# Substitutions in a minibinder against ribosomal protein bL17

How does a small helical protein grip a surface where hydrophobic side chains lie among lysines and arginines? These basic residues pair greasy stems with charged tips, so a binder must balance burying carbon against accommodating charge. That is the problem posed by a mostly helical site on large ribosomal subunit protein bL17, from the Terrabacteria group.

Target sequence: MRKLGRPSGHRKMMLKNLTTDLLKYGRIETTEARAREVRRVTEKIITLAKKDDLASRRLVLKQVLDETTVKNLFENIAPKYKDRNGGYVRIIKSAPRRGDATPTAIVELV

Starting 75-residue minibinder: DIPSPAVLRGFDAMDEFLDELIEKHGLDNVADLIRIAKEADAYAEKWGKENGLSKDELQEVLDYMEDAAFERSAQ

The two are predicted to dock like this:
Amino acid sequence: MRKLGRPSGHRKMMLKNLTTDLLKYGRIETTEARAREVRRVTEKIITLAKKDDLASRRLVLKQVLDETTVKNLFENIAPKYKDRNGGYVRIIKSAPRRGDATPTAIVELV
Amino acid sequence: DIPSPAVLRGFDAMDEFLDELIEKHGLDNVADLIRIAKEADAYAEKWGKENGLSKDELQEVLDYMEDAAFERSAQ
């Protein structure tokens, strides 16, 4: 039986790309299931960025793929939420994709 | 590319260490994650020395360990 297995490289990279895009653009559209994952990851990343120490920065650098986005996260995004504990990302469910009825959602920074 | 056999063993060792550490102390918040990541980095460096990893191989294991710790915190 597989214990905590290693996720596939493609799935892991997809999630990092979505998270980076959310932080970069403030808003993305994806499937409902991916939206929930991106929200969890992004909220953790923002909380780490509020700490602004070396260990937090190293952890963030493994998840956020674009250096300009990392700089903006620490300088602008995280300070915006300094007095707030969680609730940085909202999910707005949207119409299913045409043809396969896959639920979709918009994910945005609050 | 495919990691070396030594690096793959390192990944397995890090997964085992992370699971044991989290079971023992918990992983409930960002402070726990930071503490675990620091302990995990130290363990990876010790393991790498004991197993003769090159500098590049050790970096592969460190990168894996930090990413794996984060993933567990976001479950």

All structures and outcomes here are computed, and none has been checked by experiment. Each step alters the parent, meaning the best design so far. Substitutions are always in the binder, and target residues are identified as such.

## Step 1: E66Q+F70Y

In binder helix 3, E66 forms a salt bridge with target R58 and touches target K62, while F70 nestles among target V41, K44, I45, L48 and Q63. Would E66Q+F70Y make binding worse or better?

Prediction: Far worse. The binder can no longer be placed reliably. The added hydroxyl may suit that largely hydrophobic pocket poorly, but the lost charge could also matter.

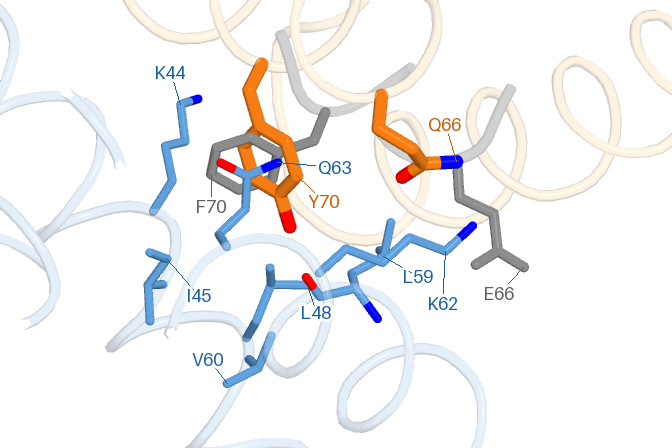
E66Q+F70Y, with old side chains in gray, new ones in orange, and target residues including K44, L48 and K62 in blue. In every panel, a dashed line is a polar contact in that particular model; the text counts only contacts that most of the models share.

## Step 2: V30Q

V30, in binder helix 2, rests against target T47, L48 and K51. Is binding stronger or weaker with V30Q?

Prediction: Much weaker. No dependable arrangement of the complex emerges. Glutamine is probably too long and polar for this spot.

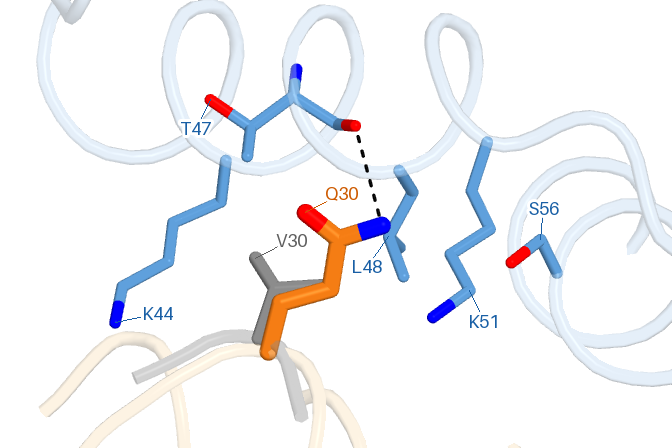
V30Q beside target T47, L48 and K51.

## Step 3: D67Q

D67, in binder helix 3, forms salt bridges with target K12 and K16 and a hydrogen bond with target Q63. Suppose you need a binder at least as good as the parent: does D67Q qualify?

Prediction: No, it falls short. Glutamine hydrogen-bonds to target K16 and Q63, but both salt bridges disappear, suggesting that the charge matters.

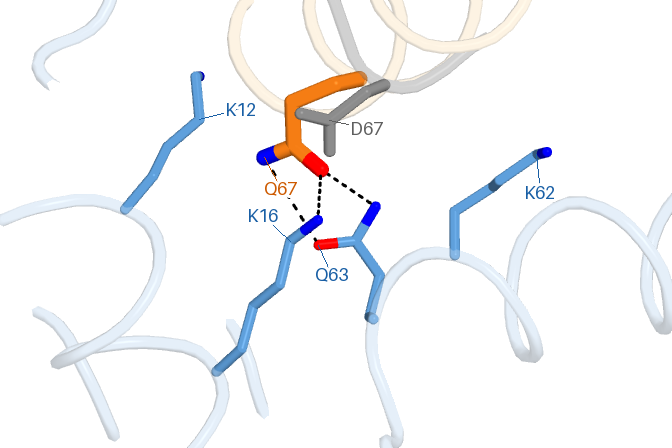
D67Q with target K12, K16, K62 and Q63.

## Step 4: D19N+R72L

Neither D19 in binder helix 1 nor R72 in helix 3 touches the target consistently. How does affinity change with D19N+R72L?

Prediction: It falls sharply. The binder's placement becomes uncertain, and the contacts do not explain why.

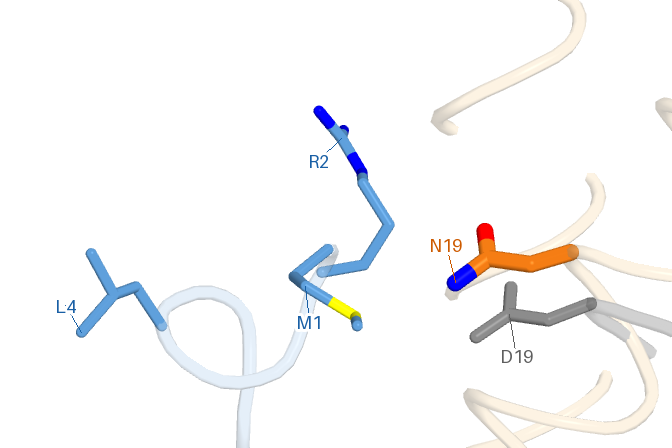
D19N near target M1, R2 and L4.

## Step 5: D63E

D63, in binder helix 3, lies against target K62 and pairs with its charge. What is the net effect of D63E?

Prediction: A net loss in binding. The complex has no trustworthy geometry. Since glutamate keeps the charge and adds one methylene, length may matter here.

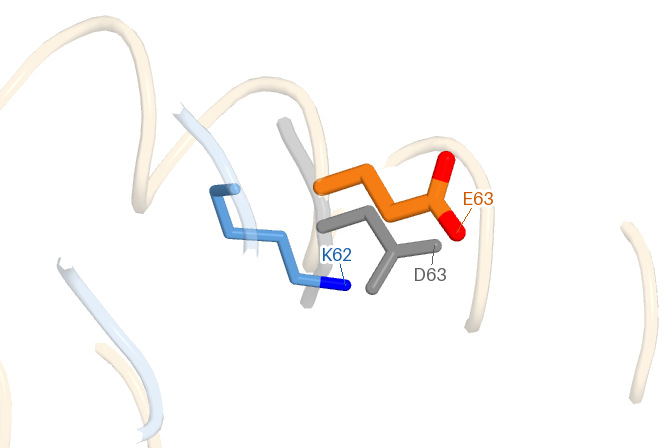
D63E next to target K62.

## Step 6: A74M

Near the end of binder helix 3, A74 makes only a backbone hydrogen bond to target R40. Would you agree that A74M gives a better binder than the parent?

Prediction: Yes, it binds far better. Methionine keeps the hydrogen bond and lies across target R40, V41 and K44. The added burial probably outweighs the loss of binder E66's salt bridge to target R58. This variant becomes the parent.

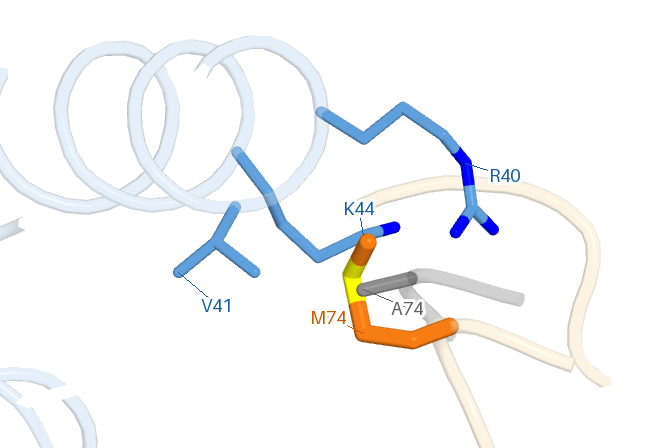
A74M with target R40, V41 and K44.

## Step 7: I34L+M74Q

I34, in binder helix 2, touches target L48, K51 and S56, while binder M74 covers target R40, V41 and K44. Would I34L+M74Q help or hurt binding?

Prediction: It hurts greatly. Leucine keeps isoleucine's partners and adds target A55. Glutamine retains the backbone hydrogen bond but stops packing against target R40. Either its polarity or leucine's different branching could be responsible.

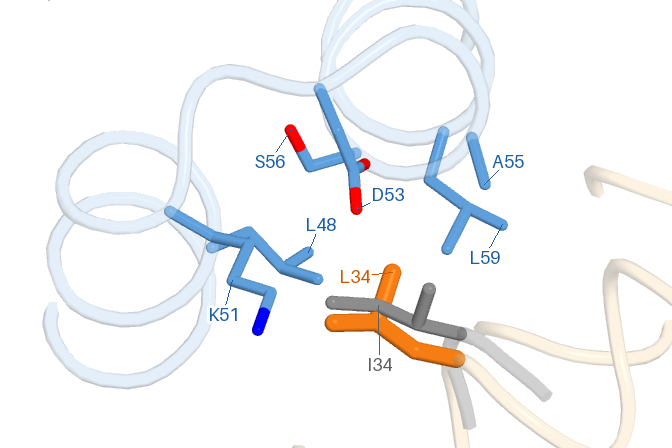
I34L among target L48, K51, A55 and S56.

## Step 8: A37D+D63E

A37, in binder helix 2, sits against target L59, and binder D63 pairs with target K62. Is binding worse or better with A37D+D63E?

Prediction: Far worse. The binder finds no reliable position. A carboxylate against leucine is plausibly costly, though D63E, unfavorable alone in step 5, may share the blame.

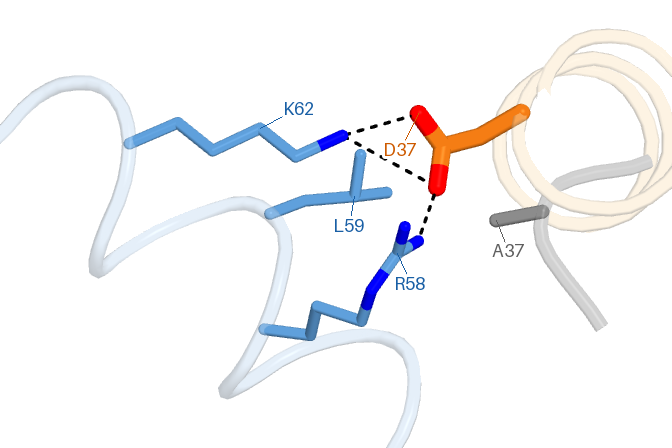
A37D near target R58, L59 and K62.

## Step 9: A31D+E71D

A31, in binder helix 2, has no lasting target contact. E71, in helix 3, leans on target K12 and forms a salt bridge with it. Does A31D+E71D at least match the parent?

Prediction: Yes, and surpasses it. D31 gains a salt bridge to target K51, which binder V30 now also touches, and D71 keeps the bridge to target K12. The extra charge pair may explain the gain, but neither substitution is tested alone. Both carry forward.

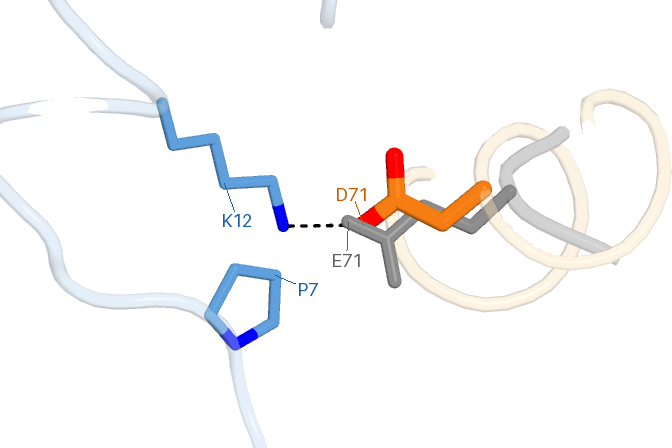
E71D beside target P7 and K12.

## Step 10: D63K

Binder D63 still touches target K62 and forms a salt bridge with it. What happens to affinity with D63K?

Prediction: It falls. Lysine keeps the contact but loses the bridge. Like charges probably repel here, and new bridges from binder E66 to target R58 and K62 do not appear to compensate.

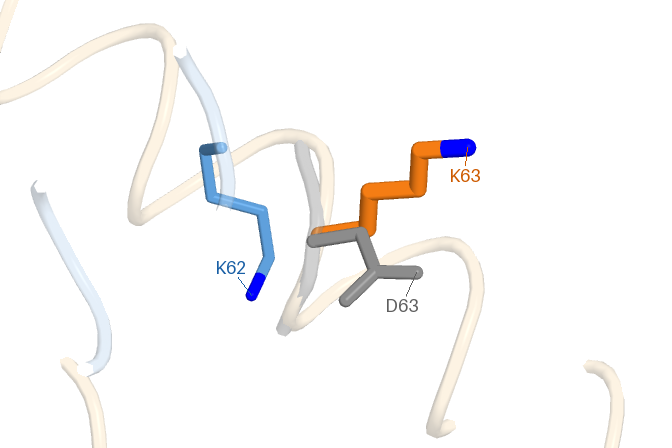
D63K next to target K62.

## Step 11: E45K

E45, in binder helix 2, has no regular partner on the target. What does E45K do to binding overall?

Prediction: Essentially nothing. Lysine also finds no partner, which likely explains why the charge reversal is tolerated. Binder E66 regains its bridge to target R58, but the parent stays unchanged.

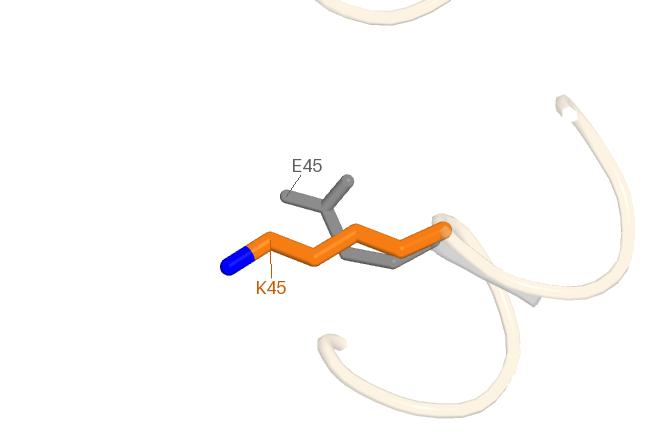
E45K, with no target residue close enough to draw.

## Step 12: I34W

Binder I34 fits against target L48, K51 and S56. Is it fair to claim that I34W improves on the parent?

Prediction: No, it binds far worse. Tryptophan touches target K51 and D53, hydrogen-bonding to the latter, but leaves target L48. Binder L33 also loses target L48, and binder S73 loses its backbone hydrogen bond to target K44. The bulky ring seems to disturb the surrounding fit.

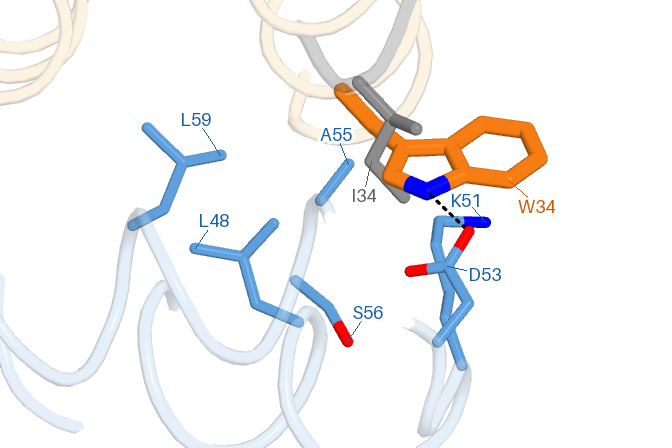
I34W among target L48, K51, D53 and S56.

## Step 13: A37E

Binder A37 presents its methyl group to target L59. Would A37E make the binder worse or better?

Prediction: Much worse. Glutamate still touches target L59, but binder L33 loses target L48, and binder K38 loses a salt bridge to target D53. As step 8 also suggests, this hydrophobic spot appears ill suited to a larger, charged residue.

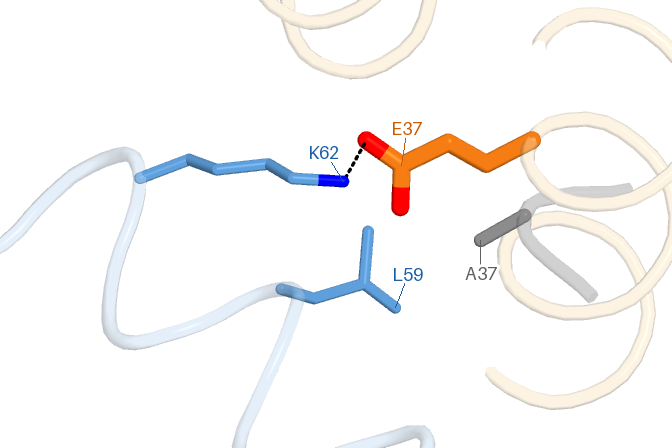
A37E beside target L59 and K62.

## Step 14: L33V

L33, in binder helix 2, spans target L48 and L59. Is binding tighter or looser with L33V?

Prediction: Far looser. Valine only grazes target L59, and binder S73 stops packing against target K44. Though hydrophobic, valine probably lacks the necessary reach.

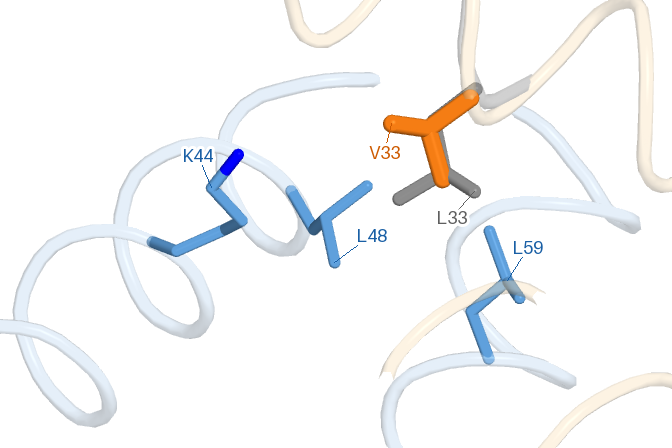
L33V with target K44, L48 and L59.

## Step 15: D71I

Binder D71 forms a salt bridge with target K12. If the parent sets the bar, does D71I clear it?

Prediction: No, it falls far short. Isoleucine merely brushes target P7 and K12. Both aspartate and glutamate form the bridge here, so losing the charge is the likely cause.

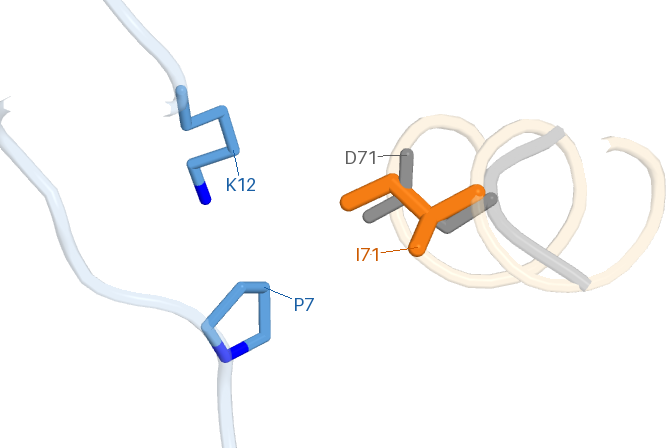
D71I beside target P7 and K12.

## Step 16: E66Y

In this parent, binder E66 rests against target R58 and K62 without a steady salt bridge. How does affinity respond to E66Y?

Prediction: It rises. Tyrosine lies against target R58 and L59, and its ring plausibly covers the arginine and leucine better than glutamate can. This variant becomes the parent.

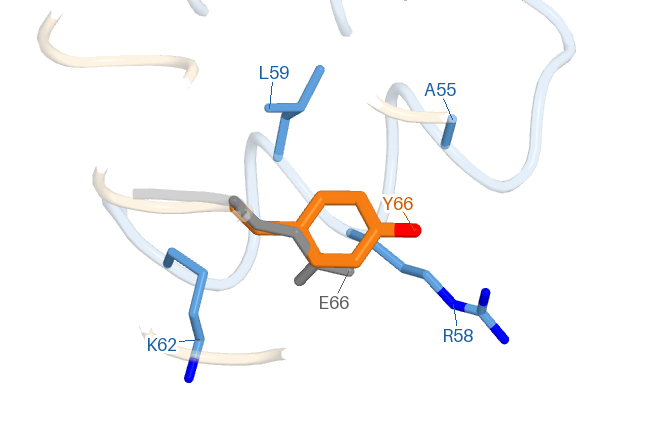
E66Y with target A55, R58, L59 and K62.

## Step 17: F11Y

F11, in binder helix 1, touches target R6 in the starting design but has no consistent contact in the parent. What is the net effect of F11Y?

Prediction: No appreciable change in binding. Tyrosine skims target R6, probably too lightly to matter, and the parent keeps F11.

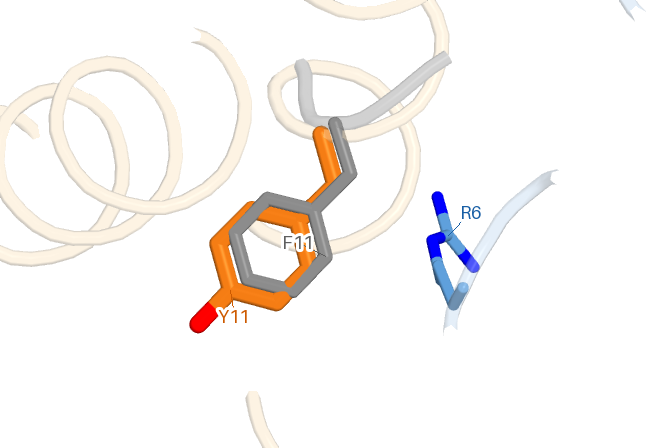
F11Y near target R6.

## Step 18: D67W

Binder D67 bridges target K12 and K16, touches target K62 and hydrogen-bonds to target Q63. Do you agree that D67W makes a better binder than the parent?

Prediction: No, it binds worse. Tryptophan instead lies along target G5, R6, P7 and K12, and binder Y64 gains contact with target P7. As with glutamine, the new contacts apparently cannot replace two salt bridges.

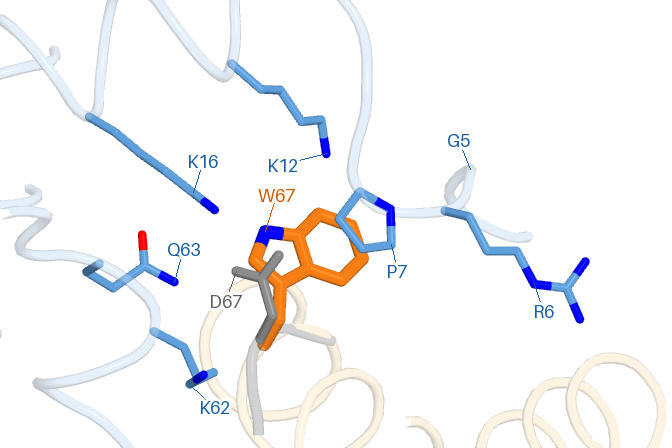
D67W with target G5, R6, P7, K12 and K16.

## What this target wants from a binder

The best design carries A31D+E66Y+E71D+A74M. Its interface is modelled with confidence, and it is predicted to bind far better than the start.

Final sequence: DIPSPAVLRGFDAMDEFLDELIEKHGLDNVDDLIRIAKEADAYAEKWGKENGLSKDELQEVLDYMYDAAFDRSMQ

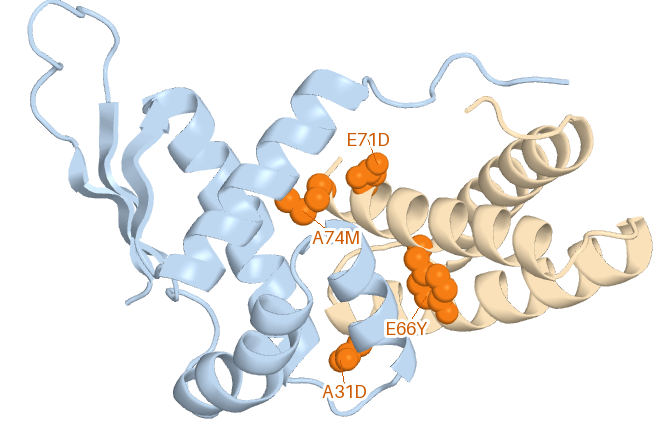
The whole final complex, with the target pale blue, the binder pale orange and side chains that differ from the start as orange spheres.

The predictions favor a closely fitted hydrophobic center built from binder helices 2 and 3. Binder V30, L33, I34 and A37 cover the patch around target L48 and L59, with a compact nonpolar residue preferred at 30, leucine's reach at 33, moderate bulk at 34 and a small side chain at 37. Binder F70 fills the neighboring pocket, though it is never varied alone. An aromatic ring at 66 and methionine at 74 extend the packing onto target R58 and R40, respectively.

Around that center, the predictions favor acids facing the target's lysines: binder D63 with target K62, binder D67 with target K12 and K16, binder D71 with target K12, and probably binder D31 with target K51. Binder K38 and D41 also form salt bridges, to target D53 and R58, but remain untested.

The changes to avoid, by these predictions, are polar or oversized residues in the hydrophobic center, a shorter side chain at 33, a longer acid at 63, and loss of negative charge at 63, 67 or 71.